The starting design is a nanobody modelled against a winged helix DNA-binding domain-containing protein from Microbacteriaceae.

Target: MTLAPQHPRHRLDDLLQNAVRFSIMAALDRATTLGFREVRDAVEITDSALSKQVSALEAAGYLSVGKSFAGKMPRTSLTMTTEGRSAWRSHLAALREIAGIPD

Starting nanobody: EVQLVESGGGLVKPGGSLRLSCAASGFTFFSGIMAWFRQAPGKEREFVSAIILGVYTFYVDSVKGRFTISRDNAKNSLYLQMNSLRAEDTAVYYCAAISLSGDSSGGPAYWGQGTLVTVSS

Here is the predicted structure of the unmutated complex.
Amino acid sequence: MTLAPQHPRHRLDDLLQNAVRFSIMAALDRATTLGFREVRDAVEITDSALSKQVSALEAAGYLSVGKSFAGKMPRTSLTMTTEGRSAWRSHLAALREIAGIPD
Amino acid sequence: EVQLVESGGGLVKPGGSLRLSCAASGFTFFSGIMAWFRQAPGKEREFVSAIILGVYTFYVDSVKGRFTISRDNAKNSLYLQMNSLRAEDTAVYYCAAISLSGDSSGGPAYWGQGTLVTVSS
Repeated sequence: MTLAPQHPRHRLDDLLQNAVRFSIMAALDRATTLGFREVRDAVEITDSALSKQVSALEAAGYLSVGKSFAGKMPRTSLTMTTEGRSAWRSHLAALREIAGIPD
Repeated sequence: EVQLVESGGGLVKPGGSLRLSCAASGFTFFSGIMAWFRQAPGKEREFVSAIILGVYTFYVDSVKGRFTISRDNAKNSLYLQMNSLRAEDTAVYYCAAISLSGDSSGGPAYWGQGTLVTVSS
């Protein structure tokens, strides 16, 4: 009675079940760091929608927001954190197991 | 009720291209996993490619760089662009769907009827 098998759906990350947040993390997995506008265009959403989703992911510790300047122009970058990458890989592993996709 | 209907199969010469389509009804691509499998004569059905939540893709090694999975949410359709086809790609190709809200463990919950692809000189 000390252990019971856990269905892989219980390992899904609730934050990453949202398609927009999933898409943001998928883009950052491929590139690690992207500009705010690059992610916005890749995910095909508005500035305000992206800002809300970035805030949620940042609060969970999955990404960090960097501020810099190109000349006088402010530039915001989004970087997947080590914690975020771990959560992302775990989420994908659970999805692959549910779908029967070989490793 | 989920229904998946494949089309686009046919006879093609080695090196040629085909684009397979899968029209889906009763299934929302935003909330699930869509995949292509294939079954050659006398062989077990094997995984080809998948797209998760419409954005994250997987391919079996033998088709990487030659096949591209994609979707069109407005048409509720899944595609497989197959380039540089080889004789070993000859198979019946199946569209498949897995709902993330279901309790399936170890494979797609829904299958199409299949479309035949023959690669021959």

Numbering runs sequentially along each chain, without an antibody scheme. The nanobody's CDR2 loop gathers I52, L53, V55 and Y56 around target F22, while its I33, I98 and L100 cover the helical stretch bearing target L95, I98 and A99. Binder F47, A50 and F58 meet target I101.

Every structure here is computed rather than measured, as is every gain, loss or tie. Each variant is built on and compared with the template, the best design so far.

Problem: What do F30S and S105D do to the starting design?

Solution: The rank is about the same, and the template stays. Before and after, binder position 30 only grazes target A19 and position 105 target H7, so there is probably little to gain or lose.

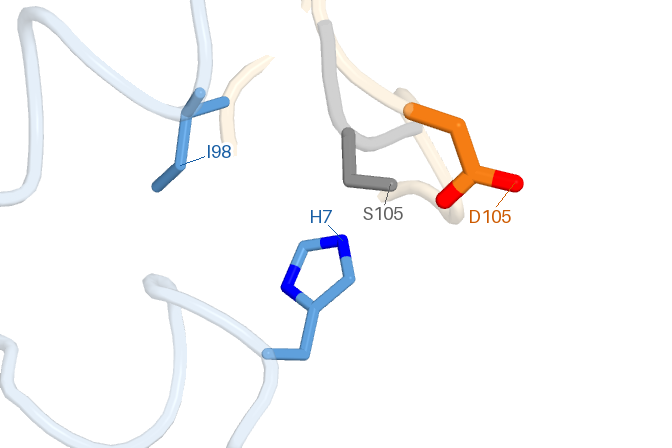
S105D beside target H7 and I98, with the old side chain gray, the new one orange and target residues blue. The close-ups each come from a single predicted structure, whose polar contacts are dashed; the text counts only contacts that most of the models share.

Problem: How does a variant with I98V and D103P fare?

Solution: It ranks higher and becomes the template. The smaller valine still rests on target I98 and A99, and proline brushes target H7. Binder G107 gains a backbone hydrogen bond to target I98, suggesting that CDR3 settles better, though neither edit can be credited alone.

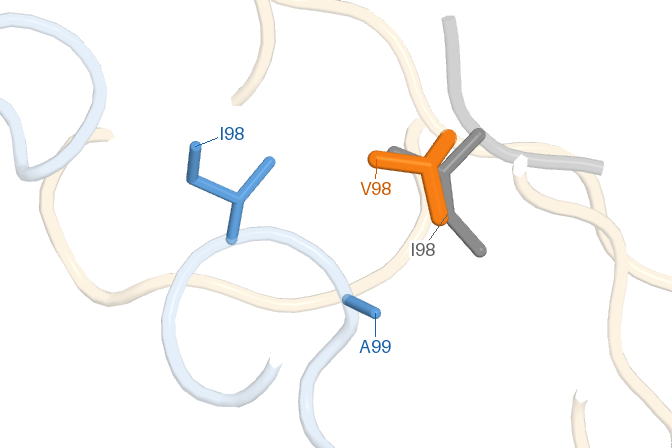
I98V beside target I98 and A99.

Problem: What follows from L53M, F58I and the reversal P103D?

Solution: This variant ranks far higher, and all three edits carry forward. Methionine adds target Q17 to leucine's contacts with target A19 and F22. Isoleucine keeps target R96 and I101, and aspartate lies near target H7 and R9.

Methionine's flexible reach or aspartate's negative charge may help. The contacts hardly explain so large a gain, however: binder A50 loosens from target I101, and the hydrogen bonds from binder Y56 to target D29 and binder G107 to target I98 vanish.

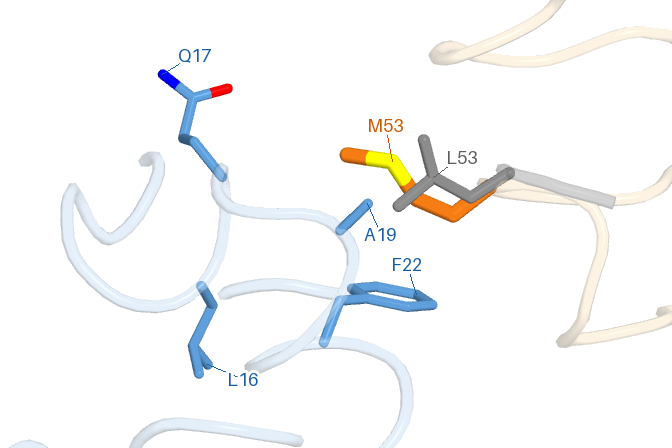
L53M among target L16, Q17, A19 and F22.

Problem: Where do I58Y and G107L place the design?

Solution: Lower than the template. Tyrosine keeps isoleucine's partners, target R96 and I101, and leucine adds packing against target R9 and I98. Binder A50 and Y56 recover their lost contacts, but binder V98 loses target A99. The extra bulk may shift the fit unfavorably.

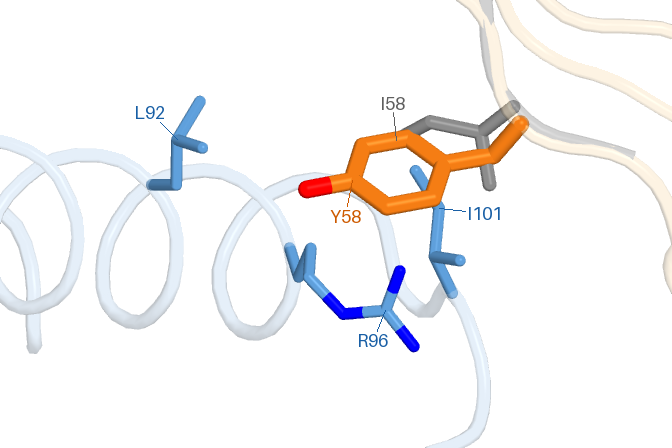
I58Y near target L92, R96 and I101.

Problem: What happens with I52M and Y56M?

Solution: The variant ranks far lower. The methionines retain target L95, W88 and L92 between them, but both lose target F22. A branched side chain and a flat ring probably enclose that phenylalanine better than two flexible chains.

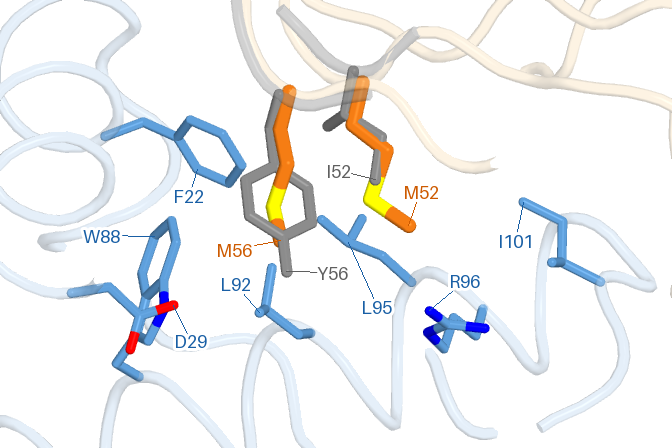
Y56M and I52M with target F22, W88, L92 and L95.

Problem: How does I33Y combine with I52A?

Solution: The pair ranks far lower, and no reliable binding arrangement emerges. In the template, both isoleucines touch target L95. Tyrosine may crowd that helix, while alanine may leave a gap beside target F22.

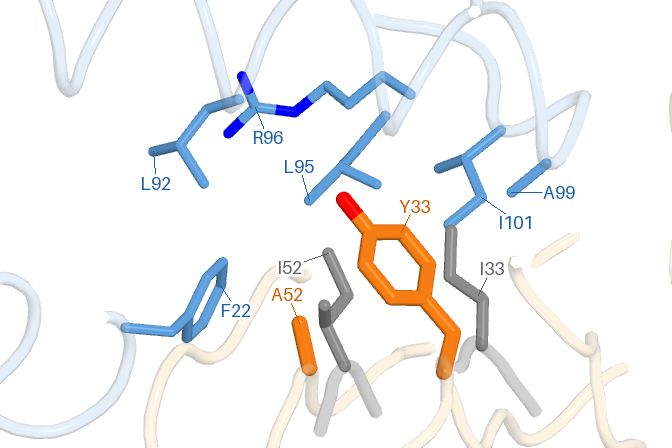
I33Y and I52A with target F22, L95 and A99.

Problem: What about I33Y alongside M53Q and S104H?

Solution: Again the rank is far lower, with the nanobody's placement uncertain. Tyrosine at target L95 and A99 is a recurring suspect, but glutamine also brings a polar group to a position facing target F22. The replaced serine only skims target H7.

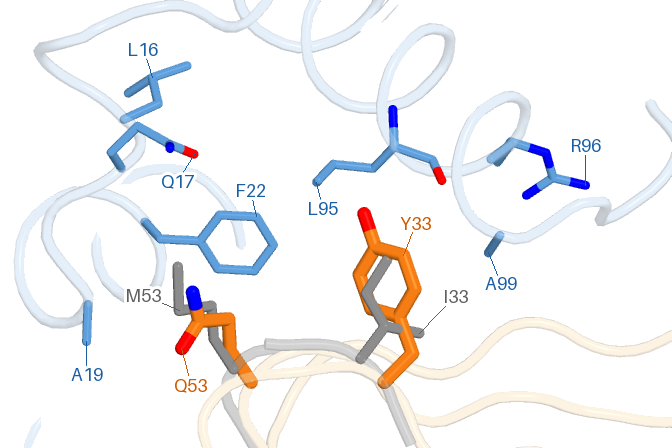
M53Q and I33Y with target Q17, F22, L95 and A99.

Problem: What is the effect of I52N and G102E?

Solution: They rank far lower and leave the new contacts unresolved. Polar asparagine plausibly suits target F22 and L95 less well than isoleucine does. Replacing the flexible glycine near target H7 and R9 could also contribute.

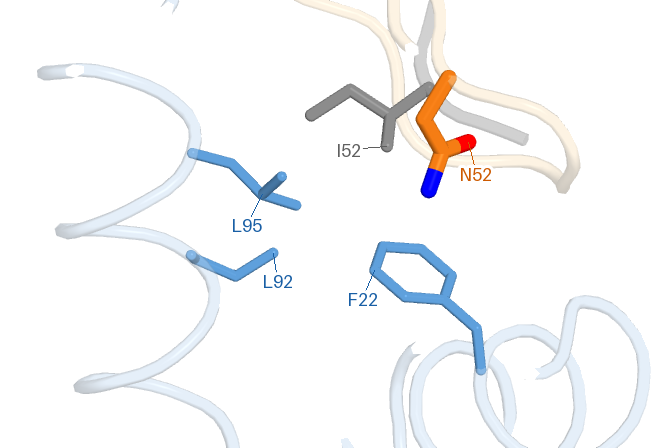
I52N beside target F22, L92 and L95.

Problem: How do I52W and G107H compare with the template?

Solution: The variant ranks far lower and cannot be placed with confidence. Tryptophan is hydrophobic but may be too large for isoleucine's space between target F22 and L95. Histidine also adds bulk where glycine skirts target I98, A99 and G100.

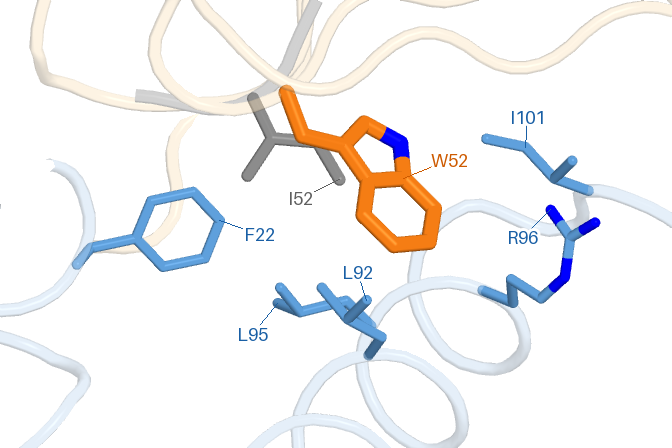
I52W among target F22, L92, L95 and I101.

Problem: What comes of I33L, M53V and G107Q?

Solution: The rank is essentially unchanged, so the template stands. Leucine keeps target A99 and valine keeps target A19 and F22, but they give up target L95 and Q17, respectively. Binder L100 also leaves target L95. In possible compensation, binder G106 and Q107 form backbone hydrogen bonds to target E97 and I98, and CDR3 adds packing on target P8 and A99.

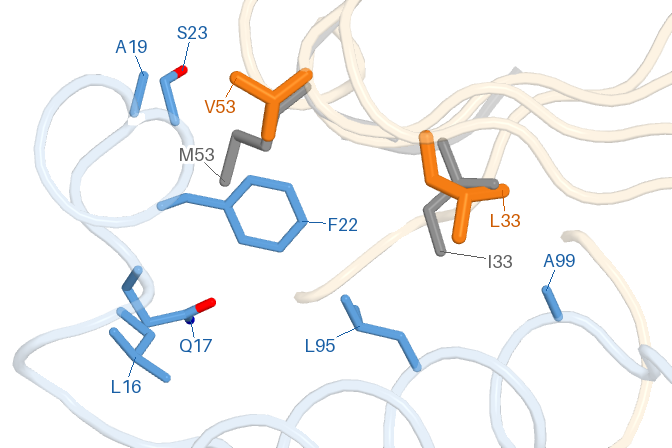
M53V and I33L with target A19, F22, L95 and A99.

Problem: How does the design respond to A50I, L100G and S105T?

Solution: It ranks far lower. Isoleucine and threonine press more closely on target I101 and H7, but glycine surrenders leucine's hold on target L95 and I98. Binder F47, I58 and V98 shed contacts too. Either a cavity at position 100 or crowding at position 50 could be responsible.

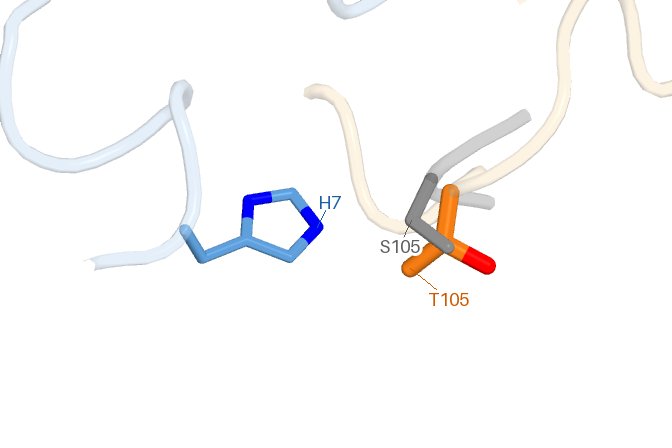
S105T beside target H7.

Problem: What do two arginines, D103R and S105R, bring?

Solution: They rank about level with the template and are not kept. Binder R105 turns a light touch on target H7 into packing and hydrogen-bonds to the backbone of target P5. Binder R103 stays loosely near target R9, where like charges might cancel any benefit.

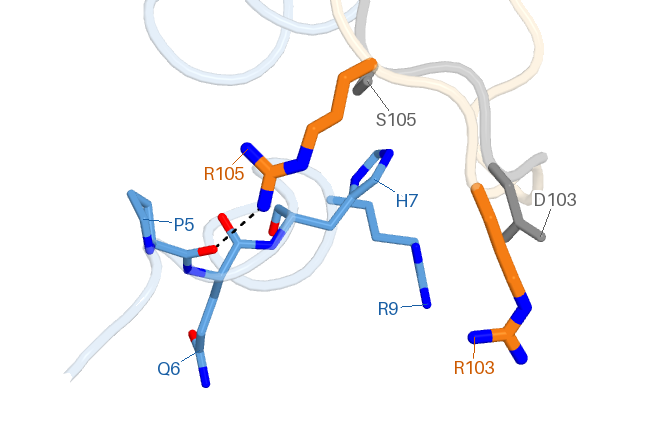
S105R and D103R with target P5, Q6, H7 and R9.

Problem: Where does a variant with V55A and Y56F land?

Solution: It ranks lower, although position 55 still meets target F22 and S23, and position 56 target F22, W88 and L92. The contacts offer no clear cause; alanine's smaller surface or the missing tyrosine hydroxyl may matter.

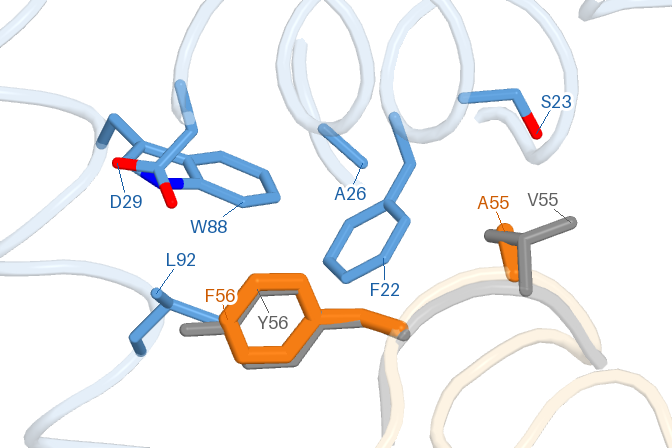
Y56F and V55A with target F22, S23, D29 and W88.

Problem: What results from I33R and S99E?

Solution: A far lower rank, with no trustworthy model of the complex. Arginine replaces the isoleucine on target L95 and A99, and glutamate replaces a serine near target I98. Burying charges against this nonpolar surface is likely to be costly.

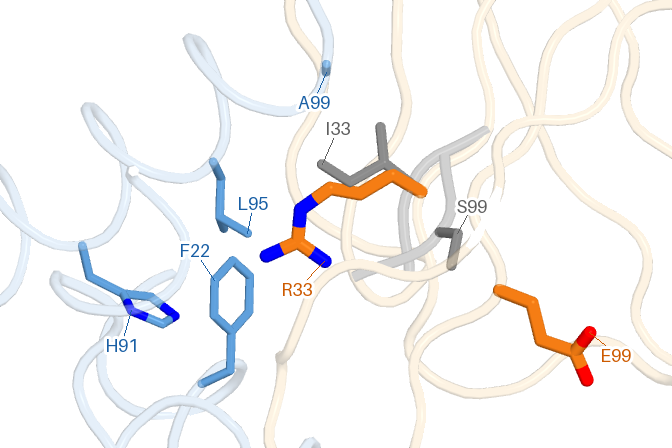
I33R and S99E laid onto the earlier design's pose, with target F22, H91, L95 and A99.

Problem: How do I33L, M53I and I58L fare together?

Solution: They rank far lower. Position 33 trades target L95 for I101, position 53 loses target Q17, and position 58 keeps target R96 and I101. These modest shifts do not readily explain the drop. Since I33L also appears in a neutral variant, side-chain shape at 53 or 58, or the combination, may be the cause.

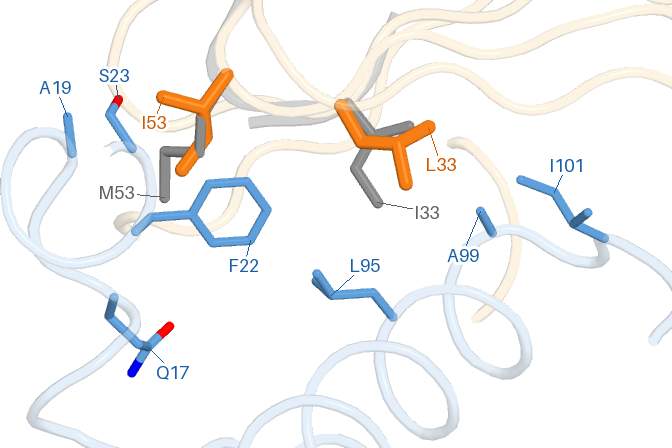
M53I and I33L with target Q17, F22, L95, A99 and I101.

Problem: What changes with L100V and S104T?

Solution: The rank holds about steady, and the template is retained. Valine keeps target L95 but loses target I98, to which binder G107 gains a backbone hydrogen bond. Threonine, like serine, just brushes target H7. A smaller hydrophobic residue seems adequate at position 100.

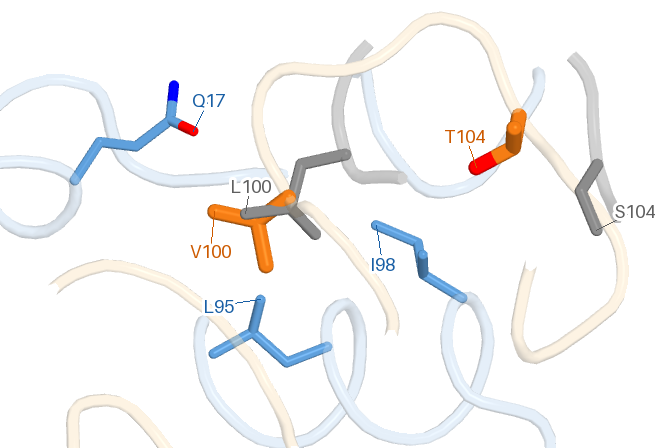
L100V and S104T with target Q17, L95 and I98.

Problem: What does pairing S105R with G107T do?

Solution: The variant ranks higher and becomes the template. Where serine makes only glancing contact, arginine lies against target H7 and P8 and hydrogen-bonds to the backbone of target P5 and Q6. Binder T107 bonds backbone to backbone with target I98, as binder G106 does with target E97 and I98. This anchoring appears to outweigh the packing that binder V98 and L100 lose on target I98, though neither edit is tested alone.

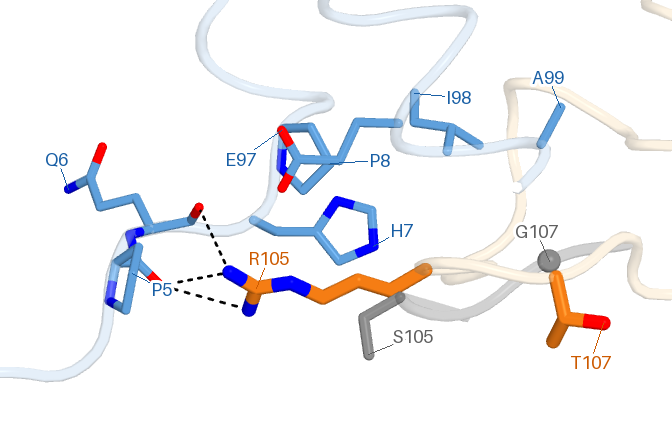
S105R and G107T with target P5, Q6, H7, P8, E97 and I98.

This template is the best design overall. It carries L53M, F58I, I98V, S105R and G107T, ranks far higher than the start, and has a confidently predicted interface.

Final nanobody: EVQLVESGGGLVKPGGSLRLSCAASGFTFFSGIMAWFRQAPGKEREFVSAIIMGVYTIYVDSVKGRFTISRDNAKNSLYLQMNSLRAEDTAVYYCAAVSLSGDSRGTPAYWGQGTLVTVSS

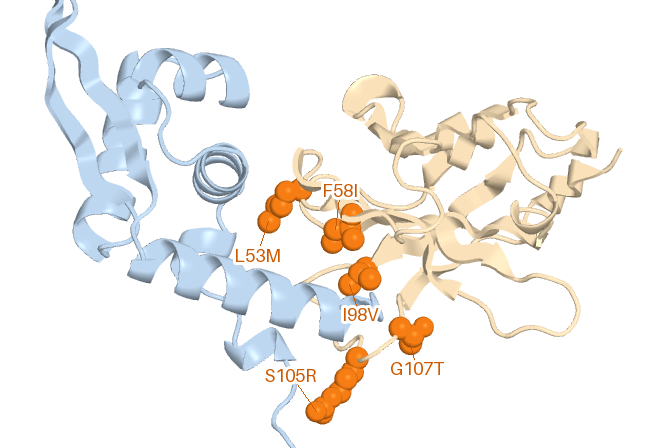
The final complex, with the target pale blue, the binder pale orange and side chains that differ from the start as orange spheres.

The predictions favor a closely fitted hydrophobic core. Around target F22, that means isoleucine at binder position 52, methionine at 53, valine at 55 and tyrosine at 56. Along target L95 and A99, it means medium aliphatic side chains at binder positions 33, 98 and 100, with binder F47 and I58 covering target I101.

At the rim, the favored design uses polar contacts. Binder D103 forms a salt bridge with target R9, binder R105 reaches the target's N-terminal loop, and binder G106 and T107 secure the helix end through their backbones.

The variants suggest avoiding aromatic or charged residues at binder position 33, replacement of I52, and removal of the side chain at 100. Because the edits come in groups, these preferences are inferences, and even conservative swaps in the core can together greatly weaken predicted binding.